Substitutions in an antibody Fv against a bacterial anti-sigma factor antagonist

The starting design is an antibody Fv modelled against a bacterial anti-sigma factor antagonist. Every structure and binding effect described here is a computed prediction, however believable, and none has been measured.

Target: MSLKVNVEEKSGDVFVFTMAGSIDSDTYKILDDKVMPILDAGAKVAIFDMGGVEYISSMGLNTIFKVQRSLDKTNGTFMMTNIQPQVKKVFDIVKALPSMKVFETIEEVDAYLYKIQQDELEKGNRPL

Starting design: VH: QVQLVESGGGLVKPGGSLRLSCVSSGFKFEDFHMSWVRQAPGGGLEWVANINDDGSKIYYVDSVKGRFTSSRDNTKNSLFLQLNSLRAEDTGIYYCTRIGLLKSNWGQGTLVTVSS VL: DVVLTQSPLSLPVILGQPASISCRSSQSLVFKKGNIFLNWFQQRPGQSPRRLIYKASTRASGVPERFSGSGSGTDFTLEISRVEAEDVGIYYCMQDLQYPWTFGQGTKVEIK

Numbering runs sequentially along each chain and follows no antibody scheme. Binder residues are marked VH or VL, and unmarked residues belong to the target.

The Fv lies along the target's C-terminal helix. In CDR-H3, VH Ile99 and VH Leu101 rest against Tyr114, and the backbone of VH residues 101 to 103 hydrogen bonds to Asp110. VH Phe32 covers Glu107 and Ala111, while VH Asp53 and VH Lys57 form salt bridges with Lys115 and Glu122. Further along the helix, VL Phe31 and VL Phe37 flank Leu121, and VL Lys32 pairs with Glu120.

Round 1 makes VH D31L+H33Y, and predicted affinity rises. In CDR-H1, VH Asp31 made a backbone hydrogen bond to Lys115 but held its negative charge near Glu108. Leucine gives up that bond and lies against Glu108 without the repulsion. Tyrosine keeps the histidine's contacts with Tyr114 and Lys115 and extends to Gln118. VH Lys28 also gains a salt bridge to Glu108, and VH Tyr59 a hydrogen bond to Glu122. Either charge relief or the larger ring could explain the gain. The pair becomes the working design.

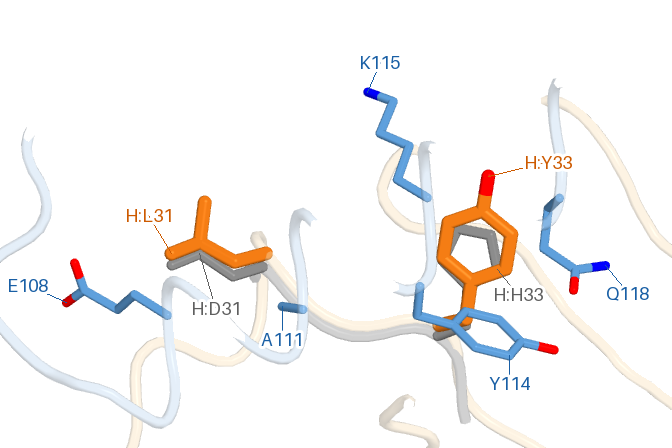
VH D31L+H33Y near the target's Glu108, Tyr114, Lys115 and Gln118, with old side chains in gray, new ones in orange and target residues in blue. Dashes in these pictures mark polar contacts in a single prediction; only those that persist from model to model count as bonds in the text.

Round 2, VH L102Y with VL F31T, ranks about level with the working design. The CDR-H3 tyrosine retains the leucine's contacts with Lys10 and Asp110 and adds Val14. In CDR-L1, threonine abandons the phenylalanine's patch of Glu120, Leu121 and Gly124 and only grazes Pro127. The VH Arg98 salt bridge to Glu107 is also lost. A gain may be offsetting a loss, or neither substitution may matter much. Neither is kept.

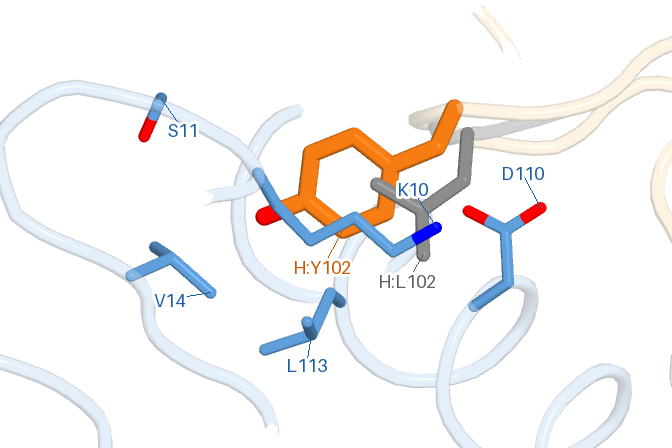
VH L102Y beside the target's Lys10, Val14 and Asp110.

Round 3 tries VH I99N, with no appreciable change in predicted binding. Asparagine sits against Tyr114 as isoleucine did, and VL Tyr54 picks up a hydrogen bond to the backbone of Lys10. In this setting a polar side chain seems able to stand in for the hydrophobic one. VH Ile99 stays.

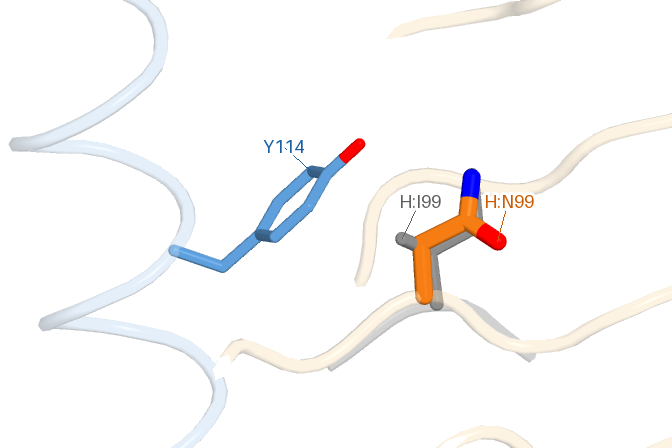
VH I99N next to the target's Tyr114.

In round 4, VH Y33H with VL Y54A is expected neither to help nor to hurt. Histidine holds Tyr114 but lets go of Lys115 and Gln118. The framework residue VL Tyr54 only brushed Lys10 and Ser11, and alanine makes no lasting contact. The salt bridges from VH Lys28 and VH Arg98 disappear, while VH Leu101 reaches Gln117. The tie hints that the tyrosine was not the whole of the round 1 gain, although the second substitution blurs the comparison. The working design is unchanged.

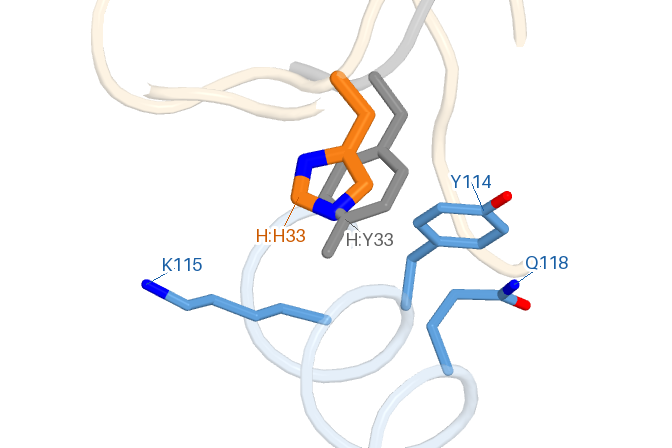
VH Y33H with the target's Tyr114, Lys115 and Gln118.

VL Y99L, in round 5, leaves predicted affinity about where it was. This CDR-L3 tyrosine only skims Gln118 in the working design, and leucine instead meets Leu128 at the very end of the target. VH Tyr59 loses its hydrogen bond to Glu122. The position looks peripheral, and the substitution is not retained.

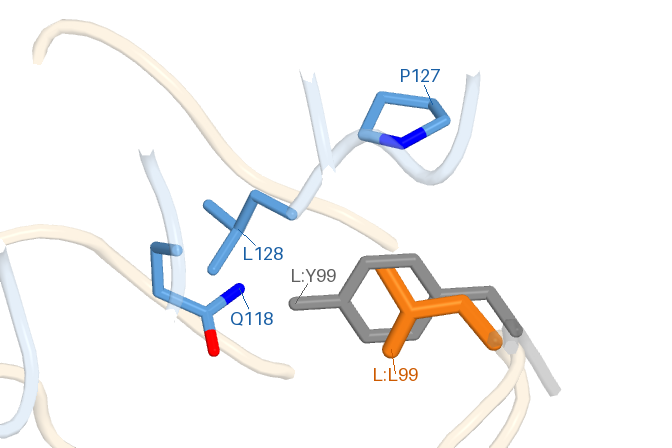
VL Y99L near the target's Gln118, Pro127 and Leu128.

Round 6 combines VH D53N+G100E, which is predicted to diminish binding. Neutralizing VH Asp53 in CDR-H2 removes its salt bridge to Lys115, and the asparagine finds no stable partner. VH Gly100 lay in faint contact with Asp110 and Tyr114, so glutamate there brings an acid close to another acid. VH Leu101 also slips off Leu113. Both substitutions are electrostatically unattractive, their shares cannot be separated, and both are dropped.

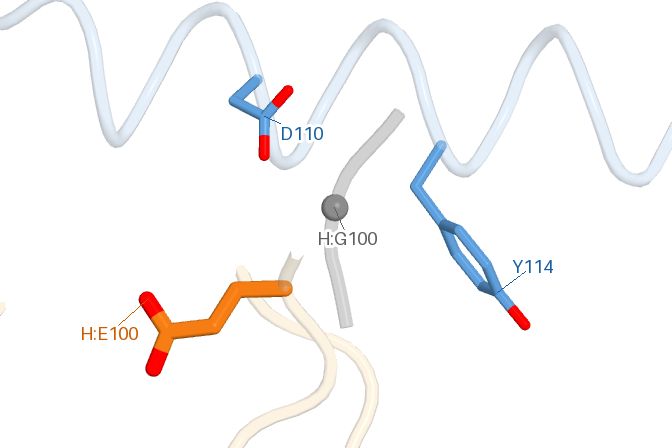
VH G100E near the target's Asp110 and Tyr114.

With VH I99T in round 7, the design performs much the same in silico. Threonine is branched like isoleucine but smaller and more polar, and it still touches Tyr114. As in round 3, the contact survives with no evident benefit, so the isoleucine remains.

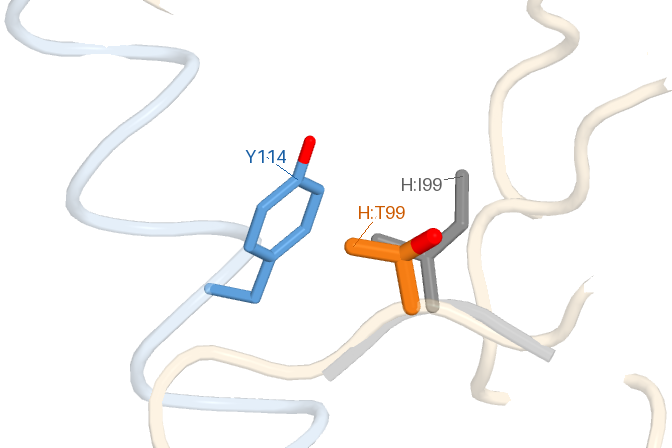
VH I99T against the target's Tyr114.

Round 8 makes VH L101F, which is predicted to boost binding. Leucine contacted Leu113 and Tyr114. Phenylalanine keeps both, along with the backbone hydrogen bond to Asp110, and spreads to Gln117 on the helix and to Ser11 and Val14 on the neighbouring strands. The larger ring probably fills the space between helix and sheet more completely. VH Leu102 gains Ile106 and VL Thr58 gains Lys10, while the VH Tyr59 bond to Glu122 is lost. This single substitution joins the working design.

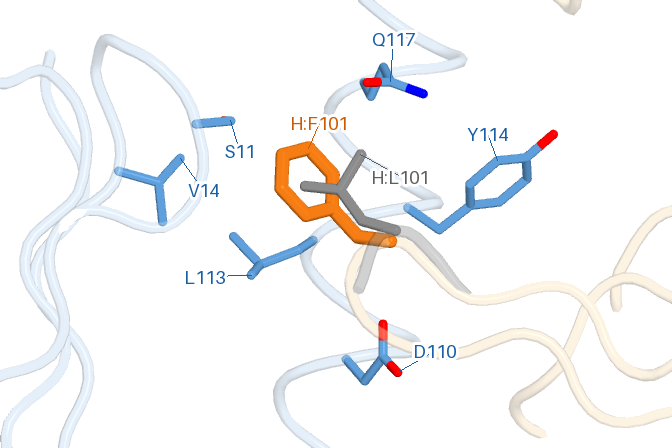
VH L101F among the target's Ser11, Val14, Leu113, Tyr114 and Gln117.

Round 9 tests VL F31D+F37L, and predicted affinity falls sharply. Between them, the two CDR-L1 rings covered Gln117, Glu120, Leu121 and Gly124. Neither replacement keeps a steady hold on the target, and VL Lys55 loses its hydrogen bond to Gln117. Uncovering Leu121 and placing an acid near Glu120 are both likely costs. Since threonine at VL 31 was tolerated alongside another substitution in round 2, the damage may come from the charge, from losing VL Phe37, or from removing both rings at once. Both phenylalanines stay.

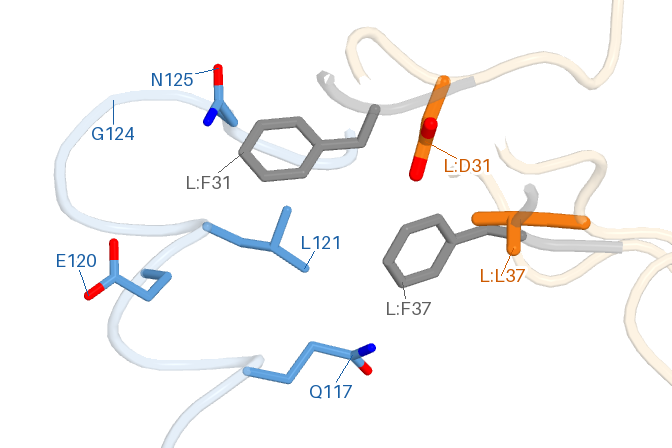
VL F31D+F37L facing the target's Gln117, Glu120, Leu121 and Gly124.

In round 10, VH Y33K+K57R underperforms in silico. Lysine at VH 33 touches Tyr114 and hydrogen bonds to Gln118, but loses the tyrosine's contact with Lys115, whose positive charge it shares. Arginine at VH 57 preserves the salt bridge to Glu122. That exchange is conservative, so the missing ring is the likelier cause, though it is not isolated. The pair is discarded.

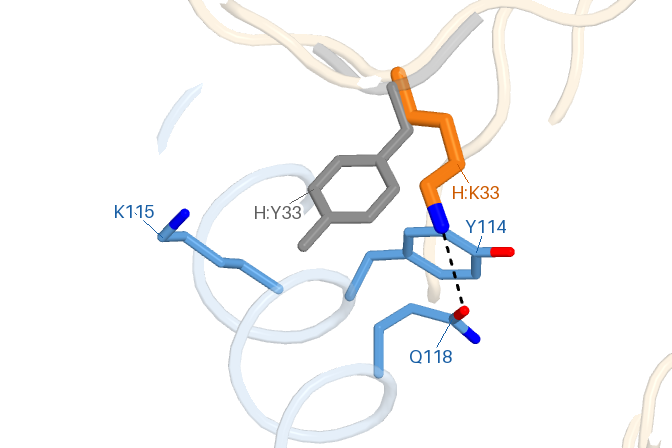
VH Y33K alongside the target's Tyr114, Lys115 and Gln118.

Round 11, VH K28R+Y33R, ranks worse than the working design. Arginine at VH 28 pairs with Glu108 just as lysine did. Arginine at VH 33 lies along Tyr114 and Gln118 and forms a salt bridge to Glu122, but it too leaves Lys115. The added ion pair does not rescue the design, perhaps because an exposed salt bridge is worth less than a well-seated ring. Neither is carried forward.

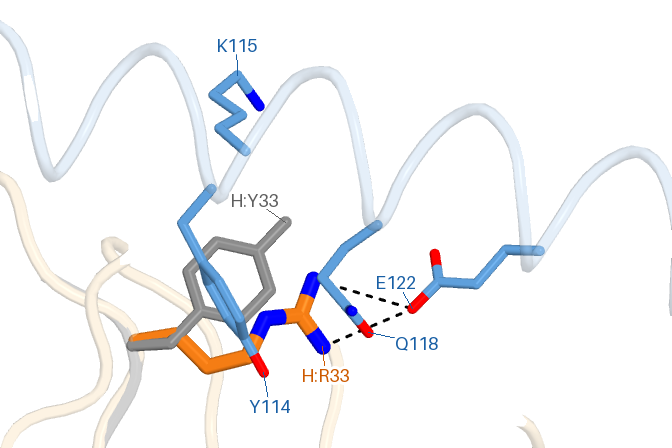
VH Y33R with the target's Tyr114, Lys115, Gln118 and Glu122.

VH G100E+F101L, in round 12, is expected to hurt binding badly. Glutamate again sits at the edge of Asp110. Leucine at VH 101 keeps the backbone hydrogen bond but none of the ring's packing, not even the Leu113 and Tyr114 contacts that leucine made when its neighbour was glycine. VH Lys103 loses its backbone bond to Asp110. Undoing round 8 should account for part of the drop, and the glutamate may also unseat the loop. The working design stands.

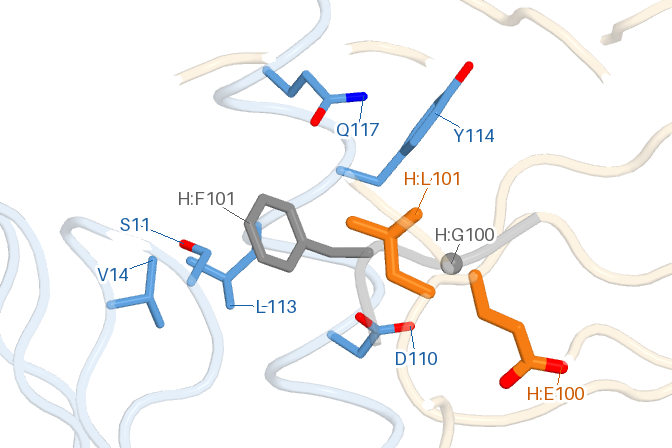
VH G100E+F101L near the target's Val14, Asp110, Leu113 and Tyr114.

Round 13 makes VH I99N with VH Phe101 now in place, and the design ranks worse. Asparagine keeps the isoleucine's contact with Tyr114 and adds a hydrogen bond to it, but VH Phe101 loses Val14 and VH Lys103 loses its backbone bond to Asp110. The same substitution was neutral in round 3, so isoleucine may matter more once the loop has to position the larger ring. VH Ile99 is kept.

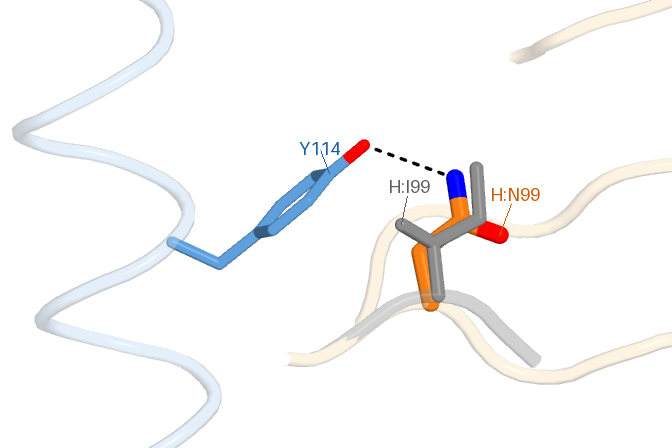
VH I99N beside the target's Tyr114.

Round 14 pairs VH F101M with VL K55N, and predicted affinity holds roughly steady. Of the ring's contacts, methionine retains only Leu113 and the backbone bond to Asp110. In CDR-L2, asparagine stays against Ser11 but drops the lysine's hydrogen bond to Gln117. Elsewhere VH Tyr59 reaches Leu128, VH Leu102 trades Ile106 for Leu113, and VH Lys103 pairs with Glu107. These gains might compensate, but the contacts do not clearly explain the tie. Neither substitution is adopted.

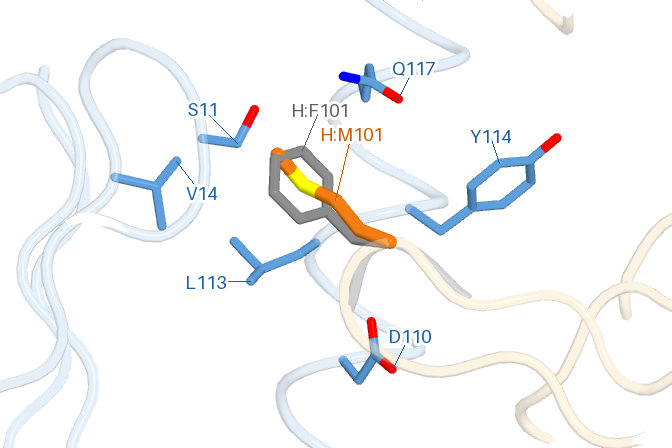
VH F101M among the target's Val14, Asp110, Leu113, Tyr114 and Gln117.

In round 15, VH Y33S with VL K55E is predicted to diminish binding. Serine touches Tyr114 but no longer spans to Lys115 and Gln118. Glutamate at VL 55 exchanges the Gln117 hydrogen bond for one to Ser11 and reverses the charge near the acidic Asp13. Either could be responsible, though the result fits the pattern of non-aromatic residues at VH 33 faring poorly. Both are set aside.

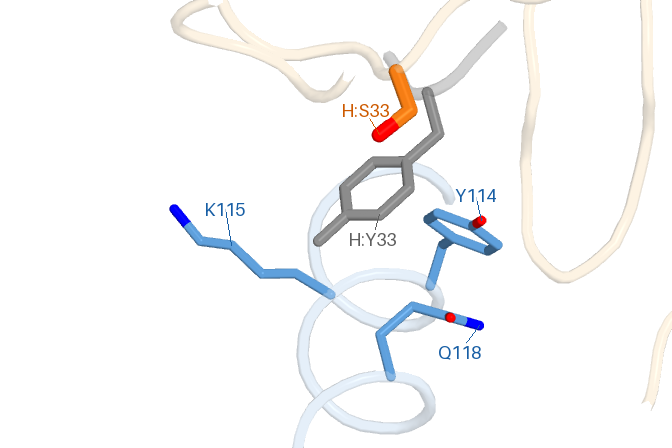
VH Y33S near the target's Tyr114, Lys115 and Gln118.

Round 16, VH K57N with VL K33Y, outperforms the working design in silico. Asparagine gives up the salt bridge to Glu122 and is left just within reach of it. In CDR-L1, VL Lys33 hardly met Asp13, whereas tyrosine lies against both Asp13 and Lys44, two loop residues off the main helix. VH Leu102 also gains Leu113. The broader footprint and the removal of a positive charge near Lys44 are plausible reasons, but neither substitution is tested alone. Both are kept.

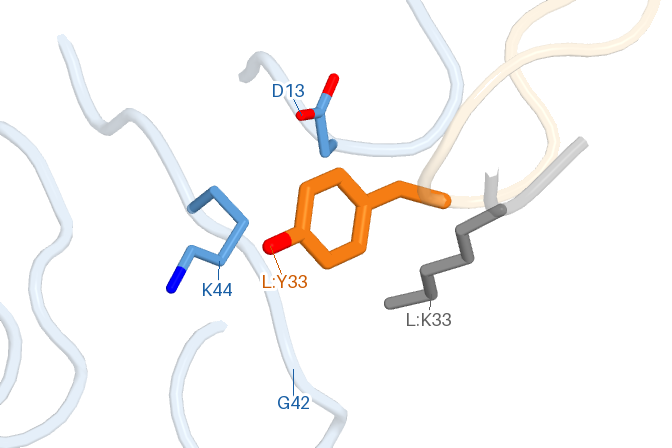
VL K33Y by the target's Asp13, Gly42 and Lys44.

The best design overall comes from round 16 and carries VH D31L+H33Y+K57N+L101F with VL K33Y. It ranks far better than the start, and its interface is predicted with confidence.

Final design: VH: QVQLVESGGGLVKPGGSLRLSCVSSGFKFELFYMSWVRQAPGGGLEWVANINDDGSNIYYVDSVKGRFTSSRDNTKNSLFLQLNSLRAEDTGIYYCTRIGFLKSNWGQGTLVTVSS VL: DVVLTQSPLSLPVILGQPASISCRSSQSLVFKYGNIFLNWFQQRPGQSPRRLIYKASTRASGVPERFSGSGSGTDFTLEISRVEAEDVGIYYCMQDLQYPWTFGQGTKVEIK

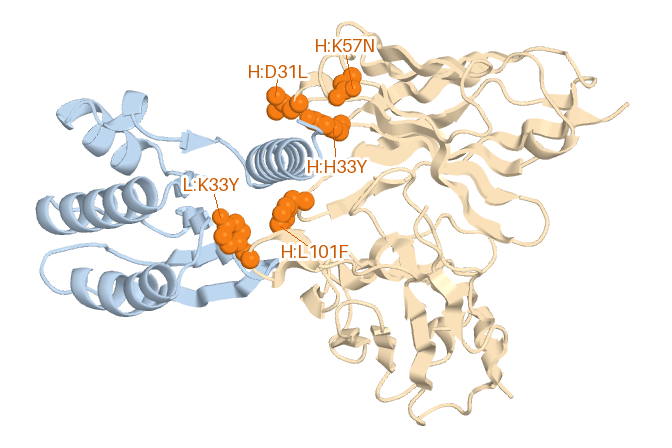
The whole final complex, with the target in pale blue, the binder in pale orange and the side chains that differ from the start as orange spheres.

The predictions favor a binder that covers the C-terminal helix with large side chains and reaches onto the adjacent strands and loops. At the centre, the CDR-H3 backbone bonds to Asp110, and phenylalanine at VH 101 bridges Leu113 and Tyr114 to Val14. It does better there than leucine, while methionine is tolerated in one combination. Glycine at VH 100 and isoleucine at VH 99 appear to support that arrangement. VH 33 suits an aromatic ring against Tyr114, with tyrosine also reaching Lys115 and Gln118. In CDR-L1, the favored design has phenylalanines at VL 31 and VL 37 around Leu121 and a tyrosine at VL 33 against Asp13 and Lys44.

Around this core, the favored charges complement the target: VH Lys28 with Glu108, VH Arg98 with Glu107, VH Asp53 with Lys115 and VL Lys32 with Glu120. The salt bridge from VH 57 to Glu122 looks dispensable. Mostly on the evidence of paired substitutions, the predictions argue against acids at VH 31, VH 100 and VL 31, which face the target's own acids, against basic or very small residues at VH 33, and against removing both rings that flank Leu121.